# An antibody Fv against leucine-responsive regulatory protein

The binder covers a mixed surface of the bacterial leucine-responsive regulatory protein, where helices bearing charged side chains meet loops and strands with exposed hydrophobic ones. All structures and binding outcomes described here come from computation, not measurement.

Target sequence: MIRGYRAHLDPGCLGFNFSALVFVTMREGDRQAVEAFENAMLDIPQVIQAQRLFGDPDYLLHVIARDLPAFQRLYDERLSALPGVQRLTSTLVMKSVVQDRPFLPL

Starting Fv: VH: QVQLVQSGAEVKKPGASVKVSCKAFGYDSLSLGMHWVRQAPGQGLEWVGWIFLLTTNTKYAQKFQGRVTMTRDTSISTAYMELSRLRSDDTAVYYCAREEIEDYHWSLGVWGQGTMVTVSS VL: DIQMTQSPSSVSASVGDRVTIACRASQDIRKFLNWYQQRPGKAPQLLIYAADNLESGVPSRFSGSGSGTDFTLTINSLQPEDFATYYCQQNLRSPYTFGGGTKLEIK

Co-folded model of the target and the binder:
């Protein structure tokens, strides 16, 4: 997706009815650890957004799955295996109140 | 039911570029990722790279880094692969293939028909 | 990069035979392995995902097994339509490399 042009995609229309935010704390913060984590994370298509944060936690991931059992297996089999991770904390998205609101008011 | 239809065969000279299109049809016109895989005549499958639907991320196999660009146009449900500085050993059928997510795995479940690119001097 | 080695490169068998095709990864890929069938002149088709899960619509005579570095595709009671080339692919980490292929010839 080109960053300056973005279509609204509804994961539910694609059969992904479950959404979670995953906060990642890294064991190490050096360049090698960051590159290894980010490259490995890109191999996981259910991660639809990822942001590197200042402070703790180090990353926020937006993760989709078909349902809760699928998310649990994704967590156990892929997310927990990401290199350099000290801790993962997951929170379910209960409701999207504002989504992709333009930064400059019209 | 998703279907991928690719652009027609191309004949190019060494040093030229080629841009192959892959148009998606069906409810899930484009998924979370589109992969490109090539196959030289009589040879096996070789992964070229992929483009991710919801971000600007791409990944390319090292041998294509700097020569390949993968893009998409969501308004017409089409993905593109452009390969530059063509060599005779780039002669191959180029496939697009859509990522299908099954549980915590993914696979290439839907394939285009292939586009033959012939590079000859 | 993760190298994928298939063996044998070709096999000739009769209808009704049991055929086994091996795939080895250069490092532990757990169960992140897919199997594809490619009939002559056609695009590849997914047979098995996650090492041992049969794709919908694929005949039950196909099965996959393995984990880690060693994987096997088995075809029980070979049929004439199984004449094809078979590829494994690892999908743990890019580049998502394929094996060299195994051509199955039916006598």
């Amino acid at each position: 997706m080109i960053r300056g042009y973005r279509a609204h995609l509804d994961p539910g229309c694609l059969g992904f009815n479950f959404s979670a935010l995953v906060f990642v704390t890294m064991r190490e913060g050096d360049r090698q650890a960051v590159e290894a984590f980010e490259n490995a994370m890109l191999d996981i298509p259910q991660v639809i957004q990822a942001q590197r944060l200042f402070g703790d936690p180090d990353y926020l991931l937006h993760v989709i799955a078909r349902d809760l059992p699928a998310f649990q297996r994704l967590y156990d089999e892929r997310l927990s295996a990401l290199p350099g991770v000290q801790r993962l904390t997951s929170t379910l998205v209960m409701k999207s109140v504002v989504q992709d609101r333009p930064f400059l008011p019209l | 039911q998703v279907q991928l239809v690719q652009s027609g065969a191309e004949v190019k000279k060494p040093g030229a570029s080629v841009k192959v299109s892959c148009k998606a049809f069906g409810y899930d016109s484009l998924s979370l990722g589109m992969h490109w895989v090539r196959q030289a005549p009589g040879q096996g499958l070789e992964w070229v790279g992929w483009i991710f639907l919801l971000t600007t991320n791409t990944k390319y196999a090292q041998k294509f880094q700097g020569r390949v660009t993968m893009t998409r146009d969501t308004s017409i449900s089409t993905a593109y692969m452009e390969l530059s500085r063509l060599r005779s050993d780039d002669t191959a059928v180029y496939y697009c293939a859509r990522e299908e997510i099954e549980d915590y795995h993914w696979s290439l479940g839907v394939w285009g028909q292939g586009t033959m690119v012939t590079v000859s001097s | 990069d993760i190298q994928m080695t298939q063996s044998p490169s070709s096999v000739s068998a009769s209808v009704g035979d049991r055929v086994t095709i091996a795939c080895r990864a250069s490092q532990d890929i757990r169960k992140f392995l897919n199997w594809y069938q490619q009939r002559p002149g056609k695009a590849p088709q997914l047979l098995i995902y996650a090492a041992d899960n049969l794709e919908s619509g694929v005949p039950s005579r196909f099965s996959g097994s393995g984990s880690g570095t060693d994987f096997t595709l088995t075809i029980n009671s070979l049929q004439p339509e199984d004449f094809a080339t078979y590829y494994c692919q690892q999908n743990l980490r890019s580049p998502y490399t394929f094996g060299g292929g195994t051509k199955l010839e039916i006598k």

Binder residues carry H: for the heavy chain or L: for the light chain, and target residues have no prefix. Numbering is sequential along each chain and follows no antibody scheme. Each round mutates the incumbent, the best design so far, and is compared with it.

## CDR-L3 and the heavy-chain contacts around Cys13 and Phe16

Round 1 changes L:leucine 92 to lysine, at a CDR-L3 position whose backbone hydrogen-bonds to Arg78. The predicted effect is strongly negative, and the starting design stays. The variant has no reliable pose, so contacts cannot explain the result, although a new positive charge near Arg78 could be repelled.

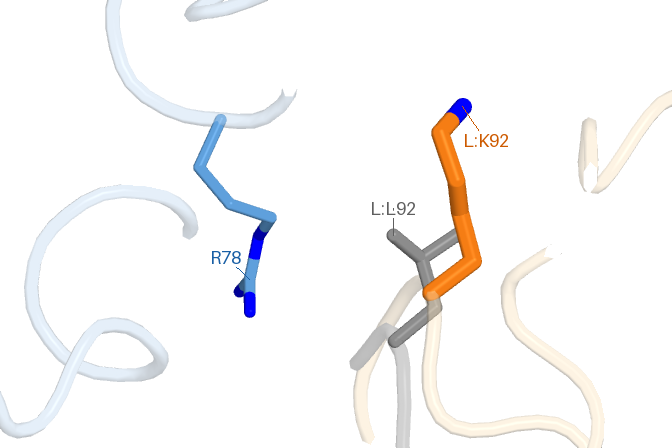
L:leucine 92 to lysine beside Arg78, with the old side chain in gray, the new one in orange and the target in blue. Each close-up shows one of several predicted models, with close polar atoms joined by dashes; only those that persist from model to model count as bonds in the text.

Round 2 combines H:tyrosine 27 to valine with H:isoleucine 101 to tyrosine. The CDR-H1 tyrosine rests against Cys13 and hydrogen-bonds to its backbone. The CDR-H3 isoleucine touches Phe16, Pro45 and Gln46, and its backbone bonds to Arg66. The pair is expected to hurt badly and is dropped. No dependable complex emerges, and neither mutation can be blamed alone.

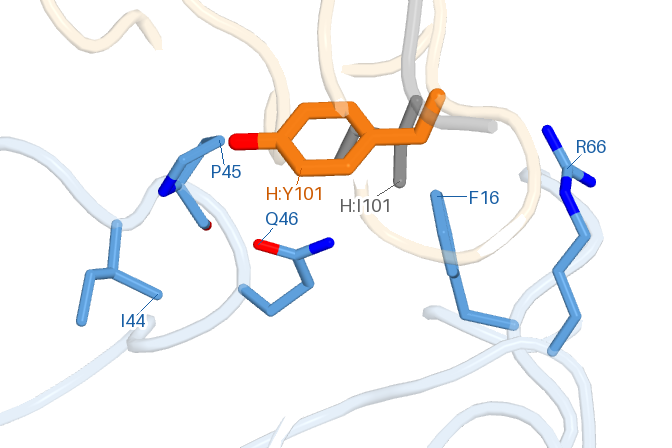
H:isoleucine 101 to tyrosine, overlaid on the earlier pose, with Phe16, Pro45, Gln46 and Arg66.

Round 3 changes H:leucine 30 to asparagine in CDR-H1, where the leucine has no consistent partner. The modelled interaction gets stronger, and the variant becomes the incumbent. H:Asn30 forms a main-chain hydrogen bond with the backbone of Leu14, while H:Asn57 leaves Leu42, and H:Glu99 and H:Ile101 ease off Pro45. Because the new bond uses no side-chain atoms, the benefit may come from how the loop sits.

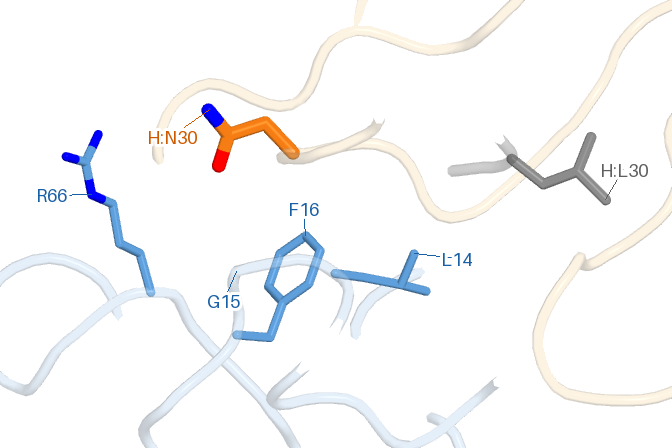
H:leucine 30 to asparagine near Leu14, Phe16 and Arg66, with the old binder overlaid on the new pose.

## CDR-H2 beside Pro45 and Ile48

Round 4 tries H:leucine 54 to phenylalanine, replacing a side chain that lies against Leu9, Leu14 and Ile48. The predicted effect is neutral, so the incumbent stays. The ring meets Leu14 and Phe16, apparently trading one hydrophobic fit for an equivalent one.

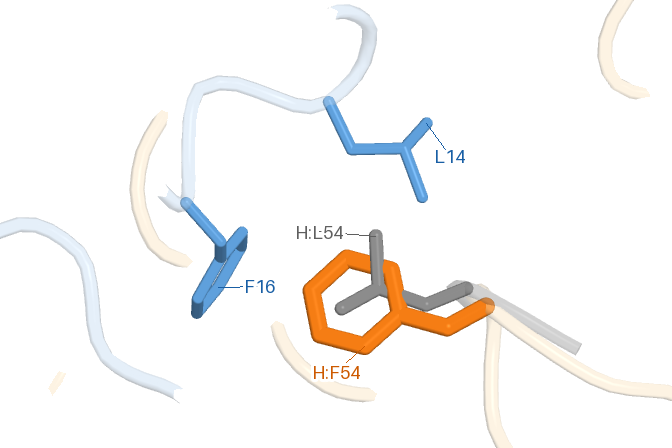
H:leucine 54 to phenylalanine beside Leu14 and Phe16, with the old binder overlaid on the new pose.

Round 5 changes H:phenylalanine 52 to tryptophan. The phenylalanine leans on Ile48. The modelled interaction hardly changes, and the mutation is not kept. The larger ring touches Pro45 instead, which suggests that extra bulk merely relocates the contact.

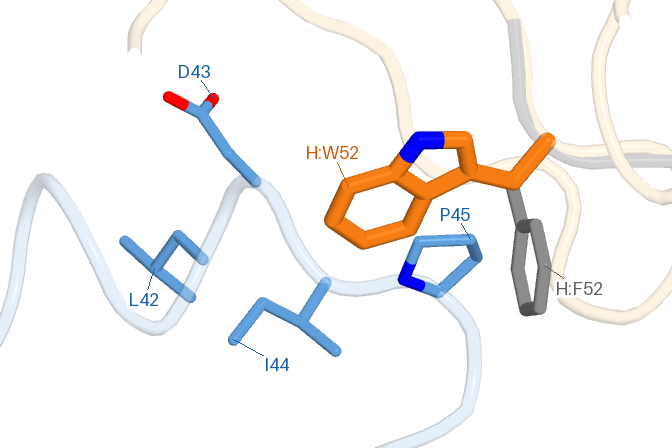
H:phenylalanine 52 to tryptophan near Leu42, Asp43 and Pro45, with the old binder overlaid on the new pose.

Round 6 takes the same Ile48 contact and changes H:phenylalanine 52 to histidine. This is expected to help, and it is carried forward. H:His52 sits against Pro45 and hydrogen-bonds to its backbone, while H:Thr55 takes over at Ile48. Tryptophan also reaches Pro45, so the advantage plausibly lies in a compact ring that adds a polar bond while Ile48 stays covered.

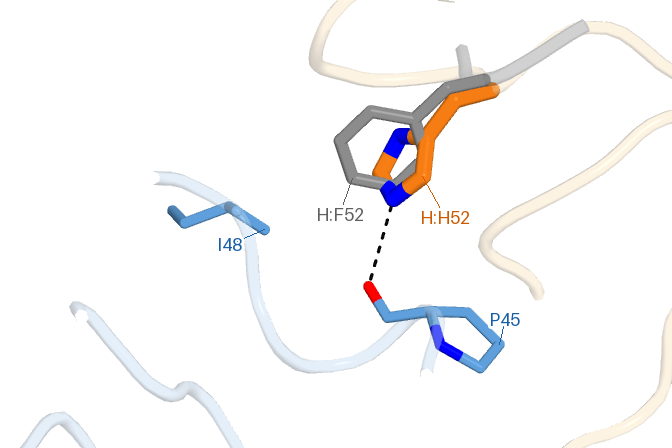
H:phenylalanine 52 to histidine with Pro45 and Ile48.

## The Arg73 helix and the Leu14 patch

Round 7 pairs H:aspartate 103 to tyrosine with L:phenylalanine 32 to tryptophan. The CDR-H3 aspartate lies against Arg73, forms a salt bridge with it and bonds through its backbone to Gln46. The CDR-L1 phenylalanine rests on Arg78. The predicted effect is negative, and both are discarded. H:Tyr103 touches Ala70 and Arg73 without those polar bonds, and L:Trp32 still meets Arg78. L:Ser94 gains a bond to Asp43, but L:Arg30 now sits near the like-charged Arg78. Lost attraction and added repulsion could each contribute.

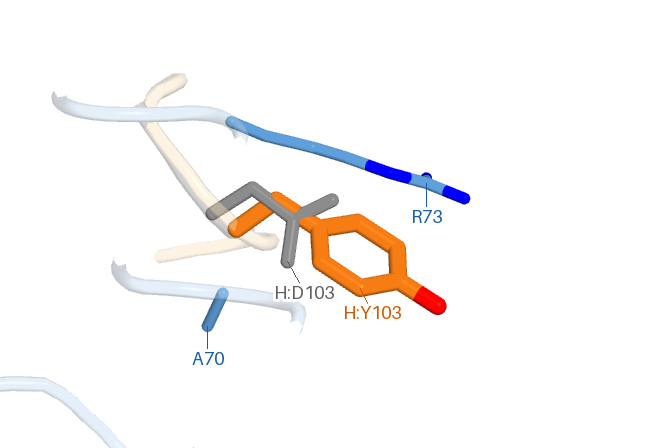
H:aspartate 103 to tyrosine with Ala70 and Arg73.

Round 8 applies H:leucine 54 to phenylalanine to the present incumbent, whose leucine touches Leu9, Pro11 and Leu14. The mutation is expected to make little difference and is left out. The ring covers Leu9, Pro11 and Ile48, seemingly another even exchange.

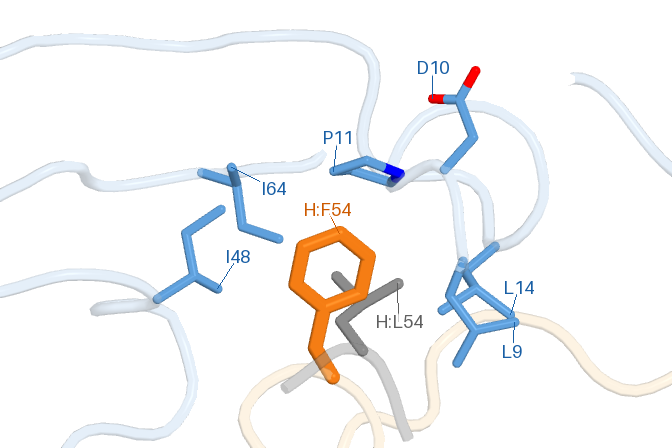
H:leucine 54 to phenylalanine among Leu9, Pro11, Leu14 and Ile48.

Round 9 combines H:leucine 53 to valine with H:tyrosine 104 to arginine. The CDR-H2 leucine only grazes Leu9 and Leu14, whereas the CDR-H3 tyrosine lies across Arg73, Leu74 and Glu77. Together they make the modelled interaction stronger, and both enter the incumbent.

Neither new side chain holds a lasting contact, so the gain may be indirect, and it cannot be assigned to either. H:Glu102 gains a salt bridge with Arg73, H:Trp50 meets Pro45, and H:Lys59 bonds to the Asn39 backbone. In exchange, H:Asn30 loses its bond to Leu14, and H:Asp103 gives up its Gln46 bond and its close fit against Arg73.

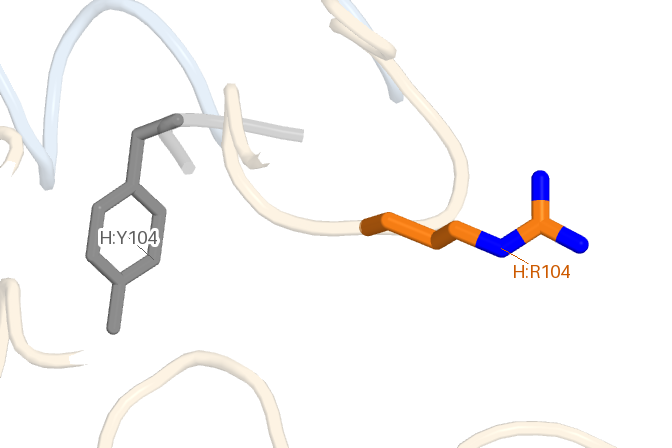
H:tyrosine 104 to arginine, with the old binder overlaid on the new pose and no target residue near enough to draw.

Round 10 tests H:leucine 54 to phenylalanine in this new setting, where the leucine touches only Leu14. The modelled interaction stays level, and leucine remains. The ring reaches Leu9, Pro11, Leu14 and Ile64, and H:Ile101 meets Arg66. Wider coverage of this patch seems to bring little by itself.

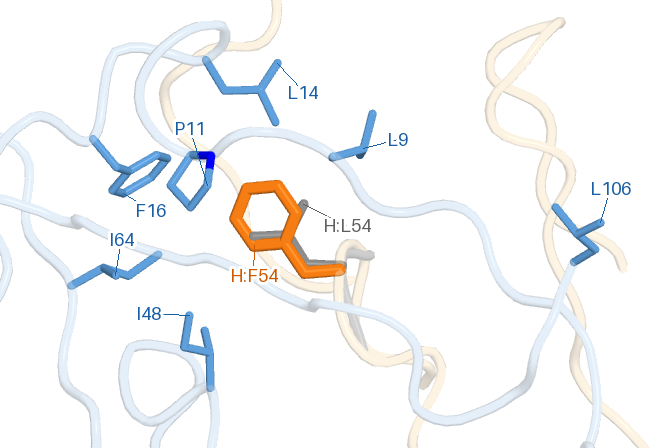
H:leucine 54 to phenylalanine among Leu9, Pro11, Leu14 and Ile64.

## Around Asp43, Pro45 and the nearby arginines

Round 11 joins H:histidine 52 to asparagine with L:asparagine 91 to valine. The histidine touches Pro45 and bonds to its backbone, while the CDR-L3 asparagine brushes Arg78. The modelled interaction gets much weaker, and the incumbent stands. H:Asn52 preserves the Pro45 contacts, and the L:Val91 backbone bonds to Arg78. Elsewhere, H:Trp106 loses Gln46, H:Glu102 switches its salt bridge from Arg73 to Arg66, and the H:Ser29 backbone bonds to Arg66. A shift of CDR-H3 may be the cost, and either mutation could cause it.

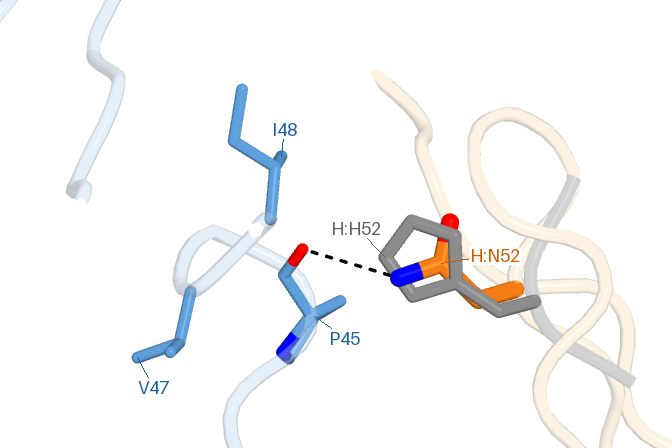
H:histidine 52 to asparagine with Pro45, Val47 and Ile48.

Round 12 changes H:glutamate 102 to tyrosine. This CDR-H3 glutamate lies against Arg66 and Ala70 and pairs with the charge of Arg73. The mutation is expected to hurt and is not kept. The tyrosine finds no stable partner, probably because a bulky neutral ring is a poor substitute for an acid among arginines.

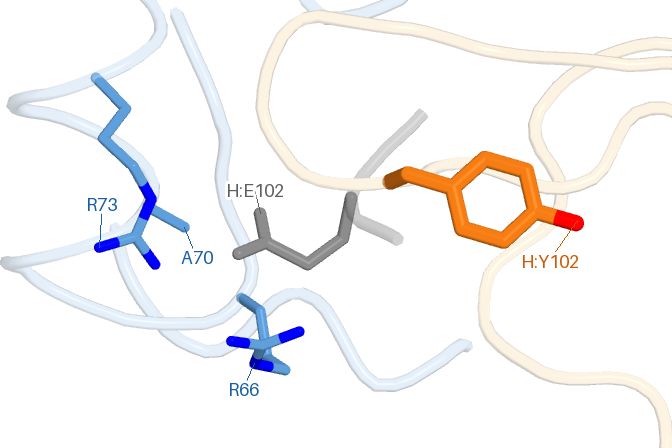
H:glutamate 102 to tyrosine with Arg66, Ala70 and Arg73.

Round 13 combines H:tryptophan 50 to asparagine with L:serine 94 to threonine. The tryptophan touches Pro45, and the serine hydrogen-bonds to Asp43 through backbone and side chain. The predicted effect is negligible, so neither is adopted. H:Asn50 makes no regular contact, while L:Thr94 keeps the serine's bonds and also presses against Asp43. H:His52 loses its Pro45 bond but touches Asp43, and H:Trp106 fits less closely against Gln46. Gains and losses may cancel.

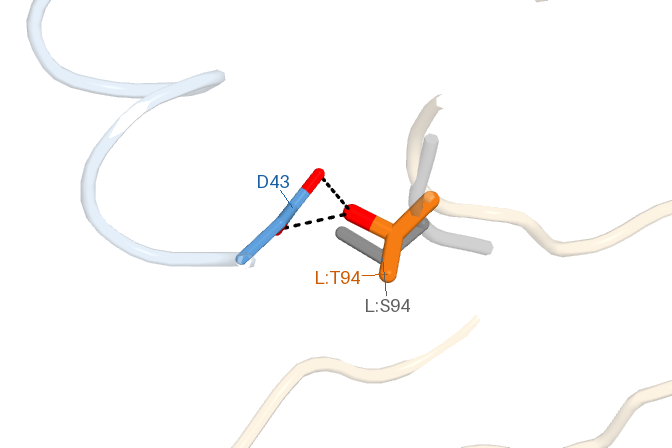
L:serine 94 to threonine beside Asp43.

Round 14 changes H:glutamate 99 to leucine, at a CDR-H3 position that only just reaches Pro45. It is expected neither to help nor to hurt, and glutamate stays. The leucine settles against Pro45, but H:Lys59 loses its bond to Asn39, possibly offsetting the added contact.

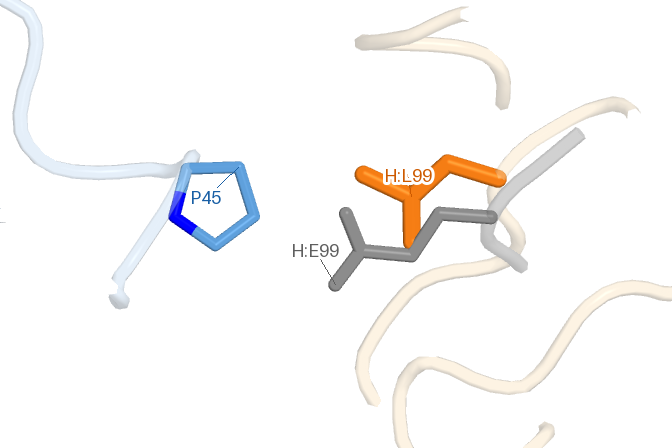
H:glutamate 99 to leucine beside Pro45.

Round 15 changes H:tryptophan 106 to serine. This CDR-H3 tryptophan spans Pro45, Gln46, Leu74, Glu77 and Arg78, with a hydrogen bond to Gln46. The modelled interaction gets weaker, so tryptophan is retained. Serine scarcely reaches Pro45, and the salt bridge from H:Glu102 to Arg73 disappears. H:Ile101 meets Pro45 and H:Glu102 meets Phe16, but these apparently cannot replace a broad ring linking the target's loop and helix.

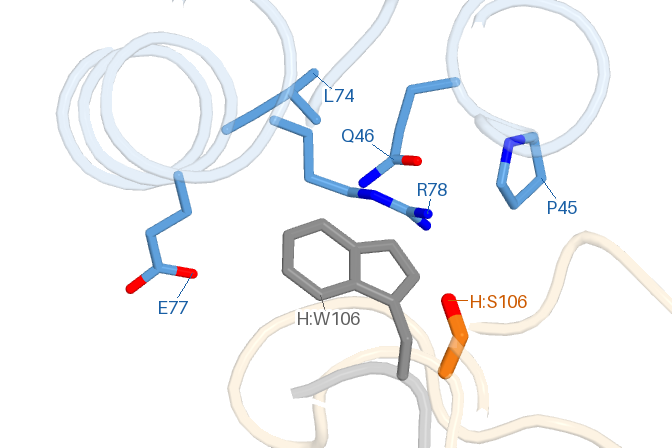
H:tryptophan 106 to serine with Pro45, Gln46, Leu74, Glu77 and Arg78.

## The CDR-H2 flanks and CDR-H3 at Gln46

Round 16 tries H:leucine 54 to tyrosine at the Leu14 contact. The predicted effect is neutral, leaving the incumbent in place. Tyrosine covers Leu9, Pro11 and Leu14, and H:Ile101 meets Arg66. As with phenylalanine, the patch seems to accept an aromatic ring without preferring it.

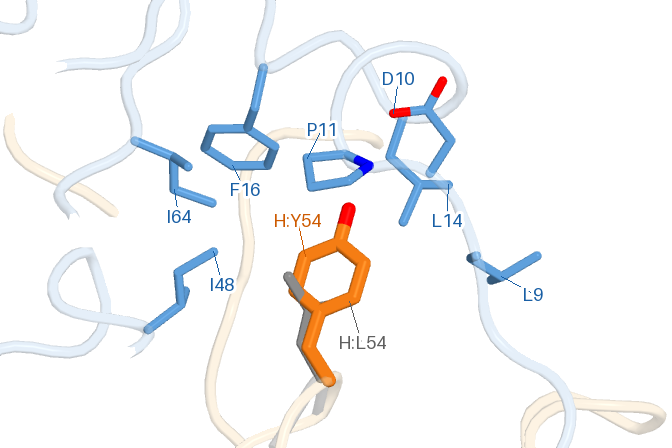
H:leucine 54 to tyrosine among Leu9, Pro11, Leu14 and Phe16.

Round 17 changes H:lysine 59 to tyrosine. The lysine bonds to the Asn39 backbone and forms a salt bridge with Asp43. The modelled interaction is essentially unchanged, and lysine stays. Tyrosine merely skims Leu42, L:Ser94 loses its side-chain bond to Asp43, and H:Glu102 loses its bridge to Arg73. New bonds may compensate: H:Asn30 regains Leu14, H:Glu102 reaches the Arg66 backbone, and H:Asp103 forms a salt bridge with Arg66.

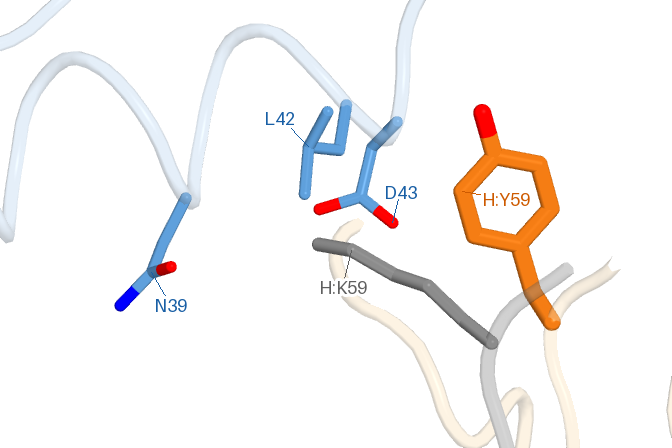
H:lysine 59 to tyrosine with Asn39, Leu42 and Asp43.

Round 18 changes H:tryptophan 106 to glutamine, replacing the ring that reaches from Pro45 and Gln46 to Leu74, Glu77 and Arg78. The predicted effect is negative, and the mutation is dropped. Glutamine touches Pro45 and hydrogen-bonds to Arg78 and the Asp43 backbone. H:Glu102 trades its Arg73 bridge for a bond to the Arg66 backbone. Together with the serine result, this suggests that new polar bonds do not make up for the ring's breadth.

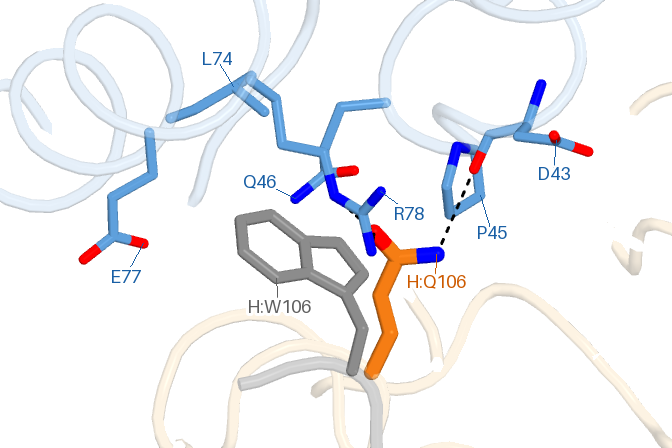
H:tryptophan 106 to glutamine with Asp43, Pro45, Gln46, Leu74, Glu77 and Arg78.

## The whole interface

The best design is the incumbent from round 9, whose modelled interaction is much stronger than that of the start. It carries H:Asn30, H:His52, H:Val53 and H:Arg104. Its interface is predicted with confidence, and there H:Asn30 hydrogen-bonds to Arg66.

Final Fv: VH: QVQLVQSGAEVKKPGASVKVSCKAFGYDSNSLGMHWVRQAPGQGLEWVGWIHVLTTNTKYAQKFQGRVTMTRDTSISTAYMELSRLRSDDTAVYYCAREEIEDRHWSLGVWGQGTMVTVSS VL: DIQMTQSPSSVSASVGDRVTIACRASQDIRKFLNWYQQRPGKAPQLLIYAADNLESGVPSRFSGSGSGTDFTLTINSLQPEDFATYYCQQNLRSPYTFGGGTKLEIK

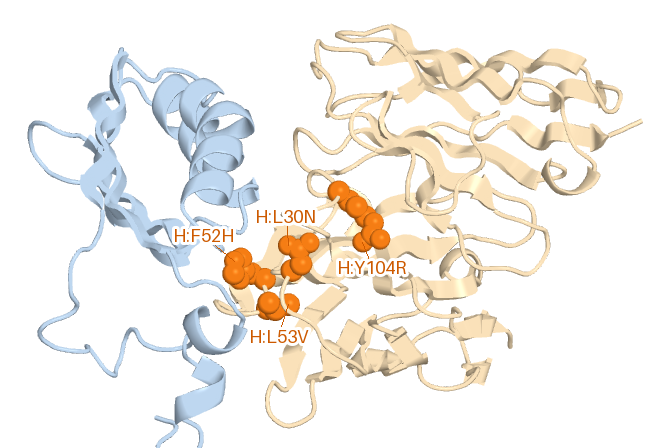
The final complex, with the target in pale blue, the binder in pale orange and side chains that differ from the start as orange spheres.

The predictions favor a binder that surrounds Pro45 and Gln46 with nonpolar surface, supplied here by H:Leu32, H:Trp50, H:Ile101 and H:Trp106. Single mutations support a large aromatic at H:106, an acid facing the arginines at H:102, a compact hydrogen-bonding ring at H:52, and asparagine over leucine at H:30. On the light chain, L:Ser94 and L:Tyr96 offer hydroxyls to Asp43, while L:Phe32 and the L:Leu92 backbone hold Arg78. H:Val53 and H:Arg104 are supported only as a pair.

The predictions are indifferent to aromatic rings at H:54, leucine at H:99 and tyrosine at H:59. They argue against lysine at L:92 beside Arg78, tyrosine in place of the acid at H:102, and smaller polar side chains at H:106.